Designing a nanobody against a MerR family regulator

The target is a MerR family transcriptional regulator from Bacteroidota, possibly one domain of it: MRDRVLVSVNEIMIHHQLDDTFINQVENYQLVSFVIKNSQKFIIADEMPRMEKIIRLHYDLDINMEGIEVIKNMLDRMEALQDEVRKLQNRLNIYE

The starting nanobody, numbered sequentially like the target rather than by an antibody scheme: EVQLVESGGGLVQAGGSLRLSCVASGILVSESSLAWYRQPPGNERDWVATIYRGKTGYADSVKGRFTVSRDNAKNTLYLQMNSLEPEDTATYYCWDLGRRIWGQGTLVTVSS

All structures and effects described here are predictions from a structural model and have not been checked by experiment.

1. The starting nanobody is the template, the design on which swaps are made, and its Leu97 in CDR3 rests against the target's Glu11 and His15. What happens with valine in place of Leu97? Result: The swap is predicted to impair binding. Valine touches the same residues, but contacts shift elsewhere: the binder's Ser33 gains a hydrogen bond to His15, while its Tyr37 loses one to the target's Ser8 backbone. The shorter side chain may seat the nanobody less well.

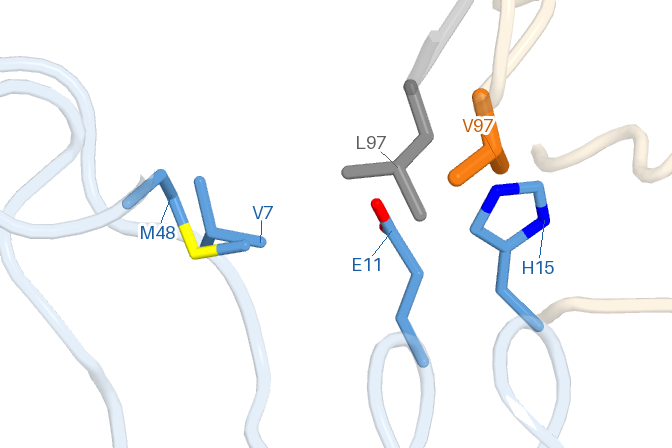
Valine in place of Leu97 near the target's Glu11 and His15, with the old side chain gray, the new one orange and target residues blue. The close-ups each come from a single predicted structure, whose polar contacts are dashed; the text follows the consensus of the predictions, so the two can differ.

2. The binder's Arg100, also in CDR3, forms a salt bridge with the target's Glu52. How does phenylalanine fare in place of Arg100? Result: Predicted binding is about the same, so the template keeps arginine. The ring lies against the target's Met48, and this nonpolar contact may make up for the lost charge pair.

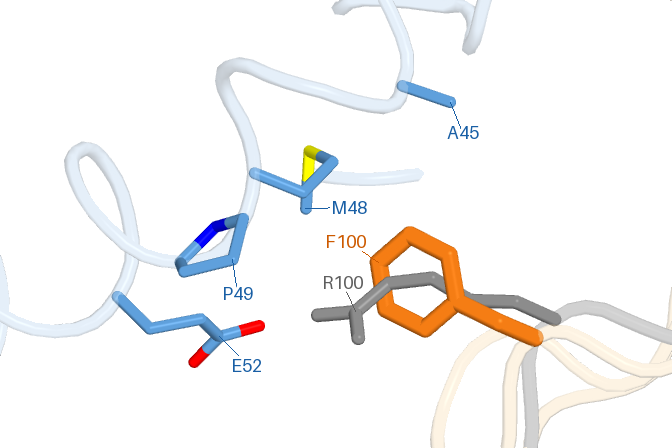
Phenylalanine in place of Arg100, with the target's Met48 and Glu52.

3. In CDR2, the binder's Gly57 only grazes the target's Ile14. What does serine in place of Gly57 do? Result: It makes no appreciable difference to predicted binding and is not kept. Serine settles against Ile14, as do the binder's Tyr52 and Lys55, while its Tyr37 loses packing against the target's Glu11. These changes may cancel.

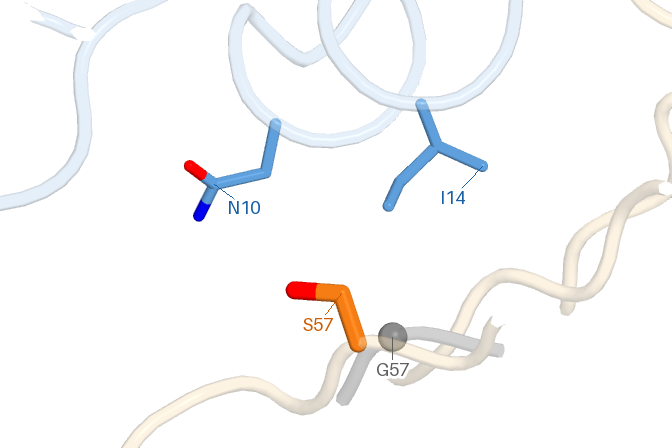
Serine in place of Gly57, with the target's Asn10 and Ile14.

4. Within the binder's CDR2, Thr50 contacts the target's Glu11 and Ile14, Tyr52 lies against His15, and Gly57 brushes Ile14. What follows from serine in place of Thr50, tryptophan in place of Tyr52 and asparagine in place of Gly57? Result: This design is predicted to impair binding severely, and the model cannot place it reliably on the target. Added bulk at 52 and 57 could crowd the target's helix, but no swap can be singled out.

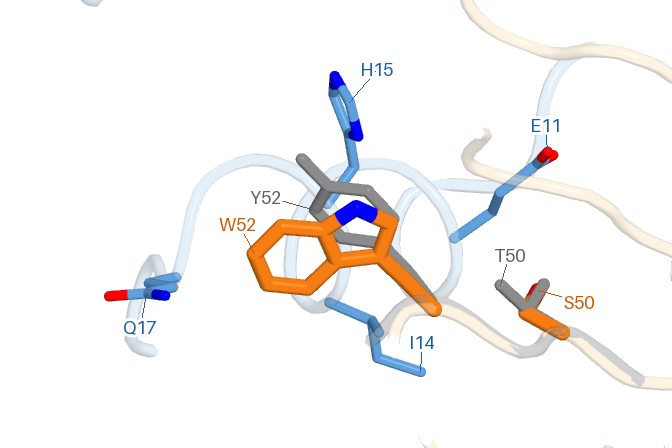
Tryptophan in place of Tyr52 and serine in place of Thr50, overlaid on the template's pose by the target's Glu11, Ile14 and His15.

5. The binder's Leu97 still sits against the target's Glu11 and His15. What about phenylalanine in place of Leu97? Result: The swap is predicted to improve binding, and this design becomes the template. The ring keeps both contacts and extends to the target's Val7, Ile12 and Met48, while the binder's Ser33 gains a hydrogen bond to His15. Phenylalanine probably covers a nonpolar patch that leucine and valine fill less completely.

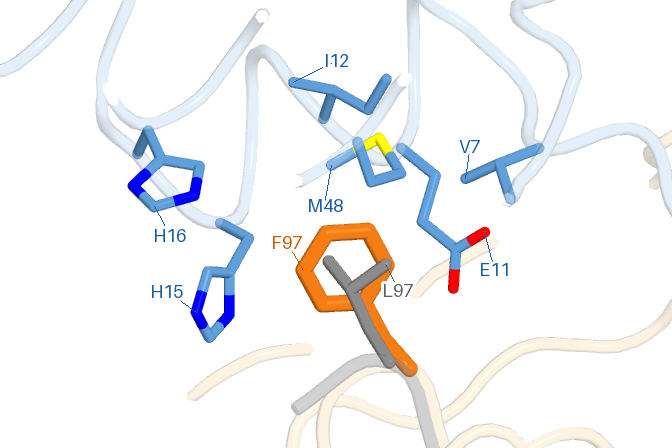
Phenylalanine in place of Leu97 among the target's Val7, Glu11, Ile12, His15 and Met48.

6. The binder's Ala35 in CDR1 lightly touches the target's Glu11, Thr50 meets Glu11 and Ile14, and Gly57 skims Ile14. How does a design do with phenylalanine in place of Ala35, asparagine in place of Thr50 and tyrosine in place of Gly57? Result: Predicted binding is greatly impaired, with no trustworthy arrangement of the complex, and the template stands. Rings may not fit where such small residues sat, though the swaps are not tested separately.

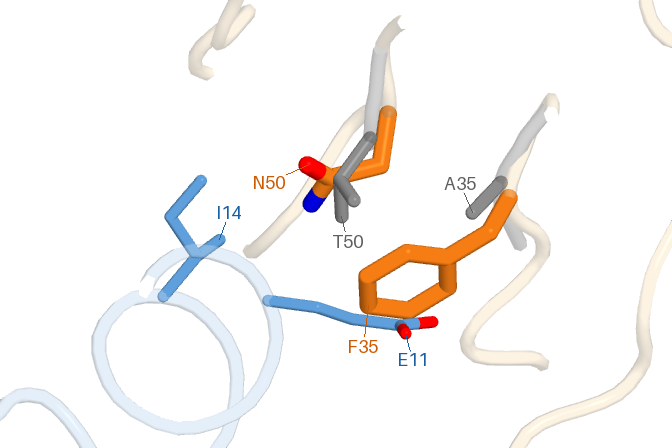
Asparagine in place of Thr50 and phenylalanine in place of Ala35, overlaid on the template's pose by the target's Glu11 and Ile14.

7. The binder's Thr50 lies against the target's Glu11 and Ile14, Tyr52 against His15, and Gly57 at the edge of Ile14. What comes of phenylalanine in place of Thr50, aspartate in place of Tyr52 and lysine in place of Gly57? Result: Together they are predicted to impair binding sharply, leaving the docking uncertain. Crowding at 50, the lost ring at 52 or new charges near the nonpolar Ile14 could each contribute.

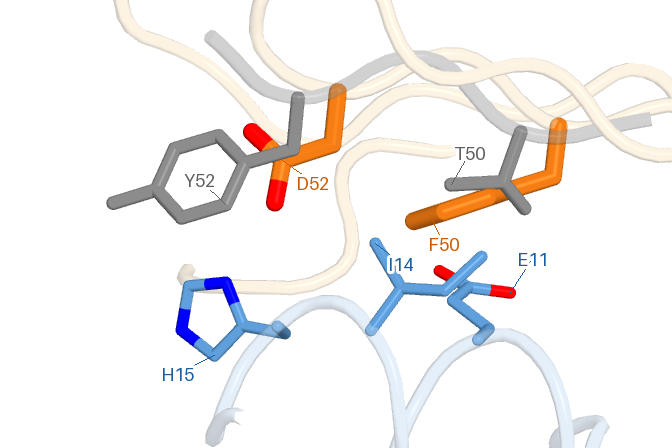
Phenylalanine in place of Thr50 and aspartate in place of Tyr52, with the target's Glu11, Ile14 and His15.

8. The target's His15 is hydrogen bonded to the binder's Ser33 in CDR1 and flanked by its Tyr52 and Phe97, the latter also covering the patch around the target's Ile12. What is the effect of phenylalanine in place of Ser33, lysine in place of Tyr52 and tyrosine in place of Phe97? Result: A large impairment of binding is predicted, and no dependable complex emerges. Every swap alters the surroundings of His15, so the cause may be shared.

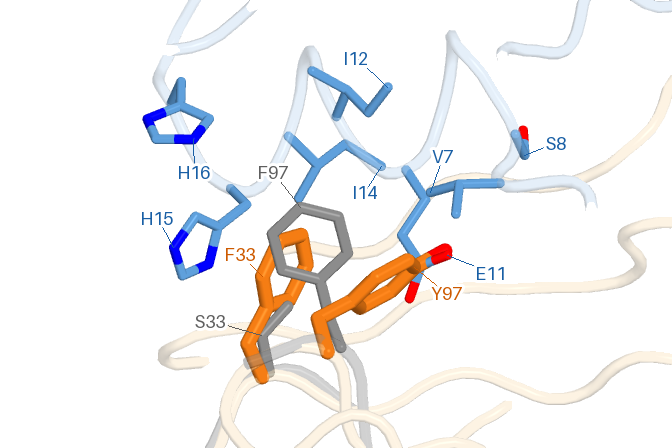
Tyrosine in place of Phe97 and phenylalanine in place of Ser33, overlaid on the template's pose by the target's Val7, Ile12 and His15.

9. The binder's Ser33 bonds to the target's His15, Thr50 touches Glu11 and Ile14, and Phe97 spans the surface from His15 to Met48. What about asparagine in place of Ser33, serine in place of Thr50 and tyrosine in place of Phe97? Result: Though chemically modest, these swaps are predicted to impair binding heavily, and the nanobody's position is unresolved. Asparagine may be too long beside His15, or tyrosine's hydroxyl may be unwelcome on the nonpolar patch.

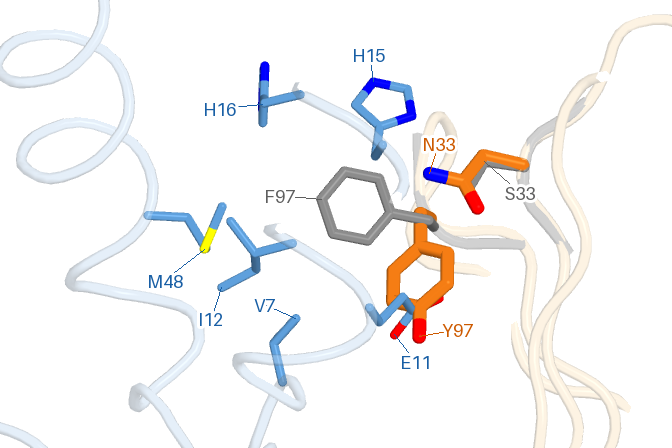
Tyrosine in place of Phe97 and asparagine in place of Ser33, overlaid on the template's pose by the target's Ile12, His15 and Met48.

10. The binder's Gly98 in CDR3 makes no consistent contact with the target. Does proline in place of Gly98 matter? Result: Predicted binding is essentially unchanged, and glycine stays. Proline makes only glancing contact with the target's His15. The loop seems to tolerate a stiffer backbone here without profiting from it.

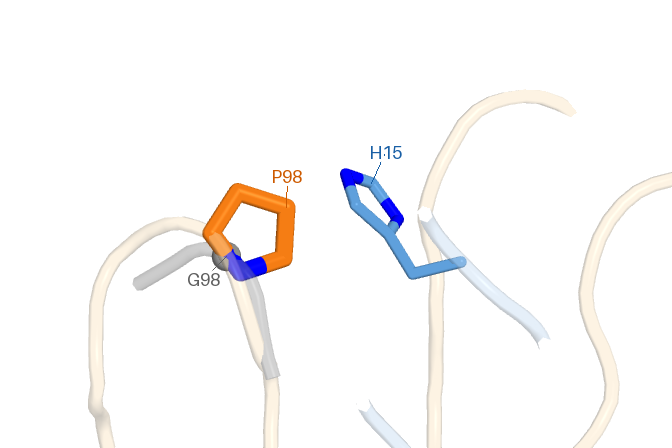
Proline in place of Gly98, with the target's His15.

11. The binder's Ser33 bonds to the target's His15, Ala59 in CDR2 brushes Gln40, and Phe97 contacts Val7, Glu11, Ile12, His15 and Met48. What happens with alanine in place of Ser33, serine in place of Ala59 and leucine in place of Phe97? Result: The combination is predicted to impair binding substantially. Alanine touches His15 but cannot hydrogen bond to it, leucine falls short of Val7, and serine still only brushes Gln40. Leucine has already done worse than phenylalanine, so it probably explains part of the loss.

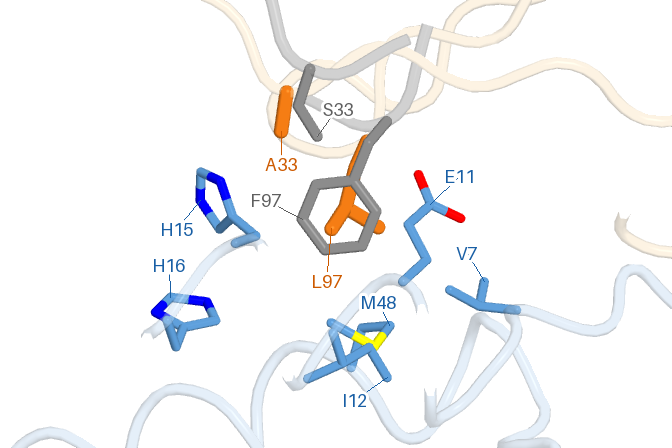
Leucine in place of Phe97 and alanine in place of Ser33, with the target's Val7, Ile12, His15 and Met48.

12. In the template carrying Phe97, the binder's Arg100 lies along the target's Met48. How does phenylalanine in place of Arg100 fare in this setting? Result: Binding is predicted to stay about level, and the template is unchanged. The ring reaches the target's Val7 and Ala45 as well as Met48. The contacts do not explain why this broader coverage brings no gain.

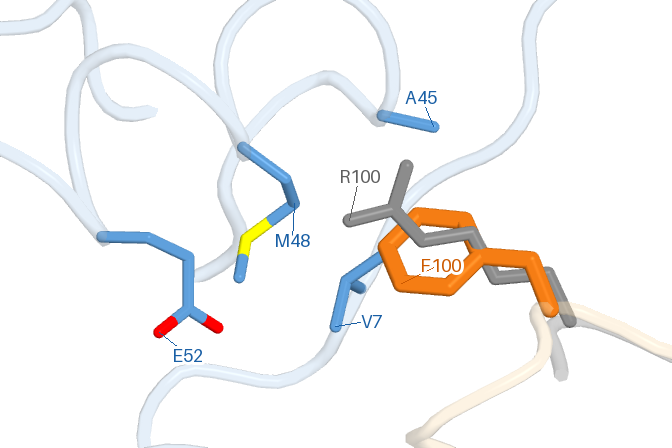
Phenylalanine in place of Arg100, with the target's Val7, Ala45, Met48 and Glu52.

13. The binder's Tyr52 leans on the target's His15, Gly57 grazes Ile14, and Trp95 in CDR3 donates a hydrogen bond to Glu11. What follows from valine in place of Tyr52, tryptophan in place of Gly57 and lysine in place of Trp95? Result: The design is predicted to impair binding severely, with no credible placement on the target. Lysine could in principle pair with Glu11, but removing the rings at 52 and 95 while adding one at 57 probably reshapes the binding face too much.

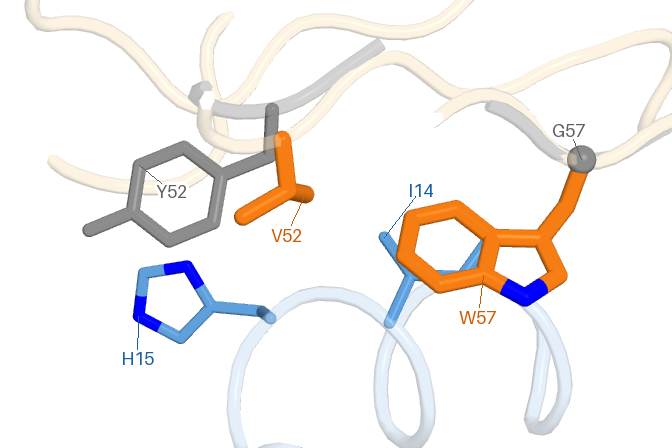
Tryptophan in place of Gly57 and valine in place of Tyr52, overlaid on the template's pose by the target's Ile14 and His15.

14. The binder's Ser33 sits against the target's His15 and hydrogen bonds to it. What does histidine in place of Ser33 do? Result: This swap alone is predicted to impair binding greatly, and the model no longer settles on a complex. Histidine can form hydrogen bonds too, so size is the likelier problem. That would fit the poor designs carrying phenylalanine or asparagine here.

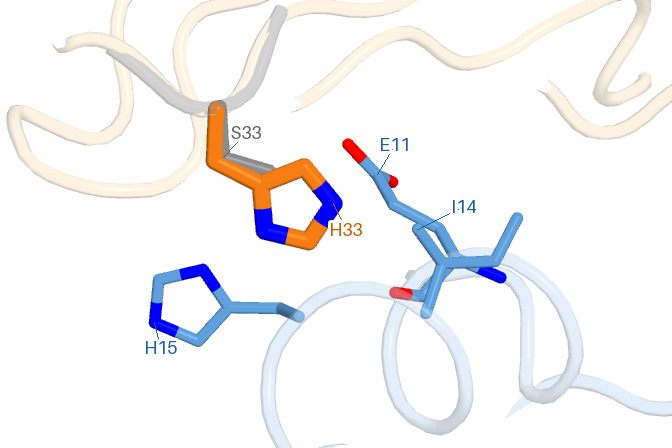
Histidine in place of Ser33, overlaid on the template's pose by the target's Glu11, Ile14 and His15.

15. The binder's Thr50 contacts the target's Glu11 and Ile14, Lys55 in CDR2 skims Ile14 and Gln17, and Arg100 rests on Met48. What comes of serine in place of Thr50, arginine in place of Lys55 and phenylalanine in place of Arg100? Result: The set is predicted to improve binding, and all three swaps enter the template. Arg55 lies against Gln17 and hydrogen bonds to it and to the backbone of Ile14 and His15. Ser50 keeps only the Ile14 contact, the binder's Ala35 closes in on Glu11, and Phe100 covers the target's Val7, Ala45 and Met48. Arginine's branched tip suits backbone carbonyls at the end of a helix, and Phe100 alone was neutral, but the credit cannot be assigned to one swap.

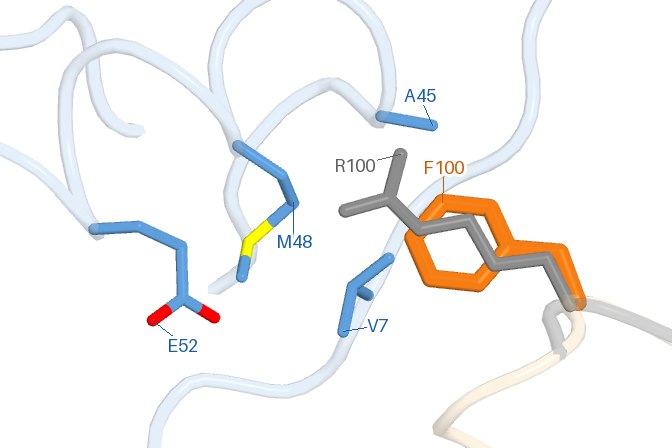
Phenylalanine in place of Arg100, shown beside the target's Val7, Ala45, Met48 and Glu52.

16. The binder's Phe100 now covers the target's Val7, Ala45 and Met48. What about valine in place of Phe100? Result: Valine is predicted to impair binding, so phenylalanine stays. The smaller residue loses those contacts and just grazes the target's Val5. Since arginine and phenylalanine performed alike here, reach seems to matter more than nonpolar character alone.

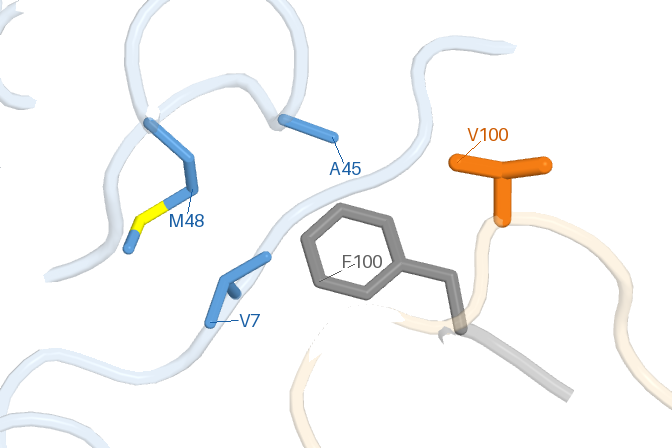
Valine in place of Phe100, with the target's Val7, Ala45 and Met48.

17. The binder's Tyr52 and Phe97 flank the target's His15, and Phe97 shares the surface around the target's Val7 and Met48 with Phe100. How does a design fare with leucine in place of Tyr52, glutamate in place of Phe97 and methionine in place of Phe100? Result: Predicted binding is strongly impaired, and the complex cannot be modelled with confidence. A negative charge on a nonpolar patch beside the target's Glu11 is a plausible cause, though the other lost rings may contribute.

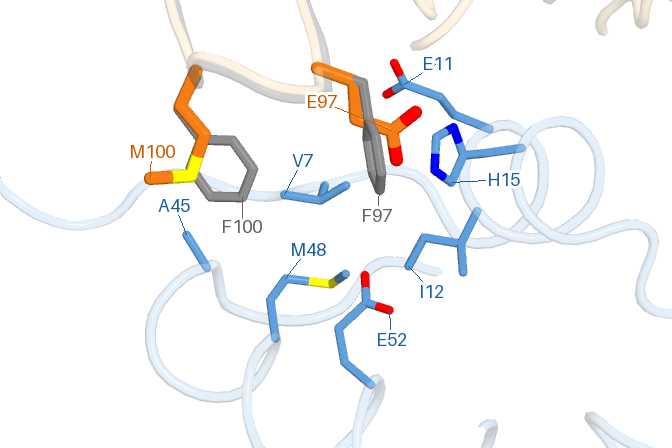
Glutamate in place of Phe97 and methionine in place of Phe100, overlaid on the template's pose by the target's Val7, Glu11, His15 and Met48.

The best design overall is design 15, which differs from the start by Ser50, Arg55, Phe97 and Phe100. It is predicted to bind far better than the starting nanobody, with moderate confidence in the modelled interface.

Its sequence is: EVQLVESGGGLVQAGGSLRLSCVASGILVSESSLAWYRQPPGNERDWVASIYRGRTGYADSVKGRFTVSRDNAKNTLYLQMNSLEPEDTATYYCWDFGRFIWGQGTLVTVSS

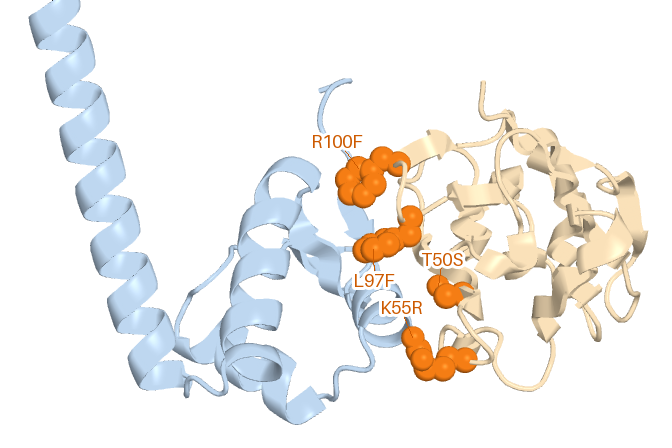
The final complex, with the target pale blue, the binder pale orange and the side chains that differ from the start as orange spheres.

What does this target want from a binder? The predictions favor covering its nonpolar patch of Val7, Ile12, Ala45 and Met48. Phenylalanine at binder position 97 is the only swap that helps on its own, and position 100 does better with a long or large side chain than with valine.

Along the target's helix, the favored binder offers hydrogen bonds to Glu11 from Tyr37 and Trp95, and holds His15 with a small serine at 33 and the rings of Tyr52 and Phe97. Arginine at 55 bonds to the helix's end and Gln17, with serine at 50 against Ile14, although these two are supported only as part of a set. The binder's framework, never varied here, also contributes: Trp47 lies on the target's Ser8 and Asn10, Glu44 pairs with Lys37, and Asp46 bonds to Asn38.

The predictions argue against a bulky residue at binder position 33 and against shrinking 97 or 100. With less certainty, because the swaps came in groups, they also disfavor large side chains at 35, 50 and 57, replacing Tyr52 or Trp95, and a polar group or charge at 97.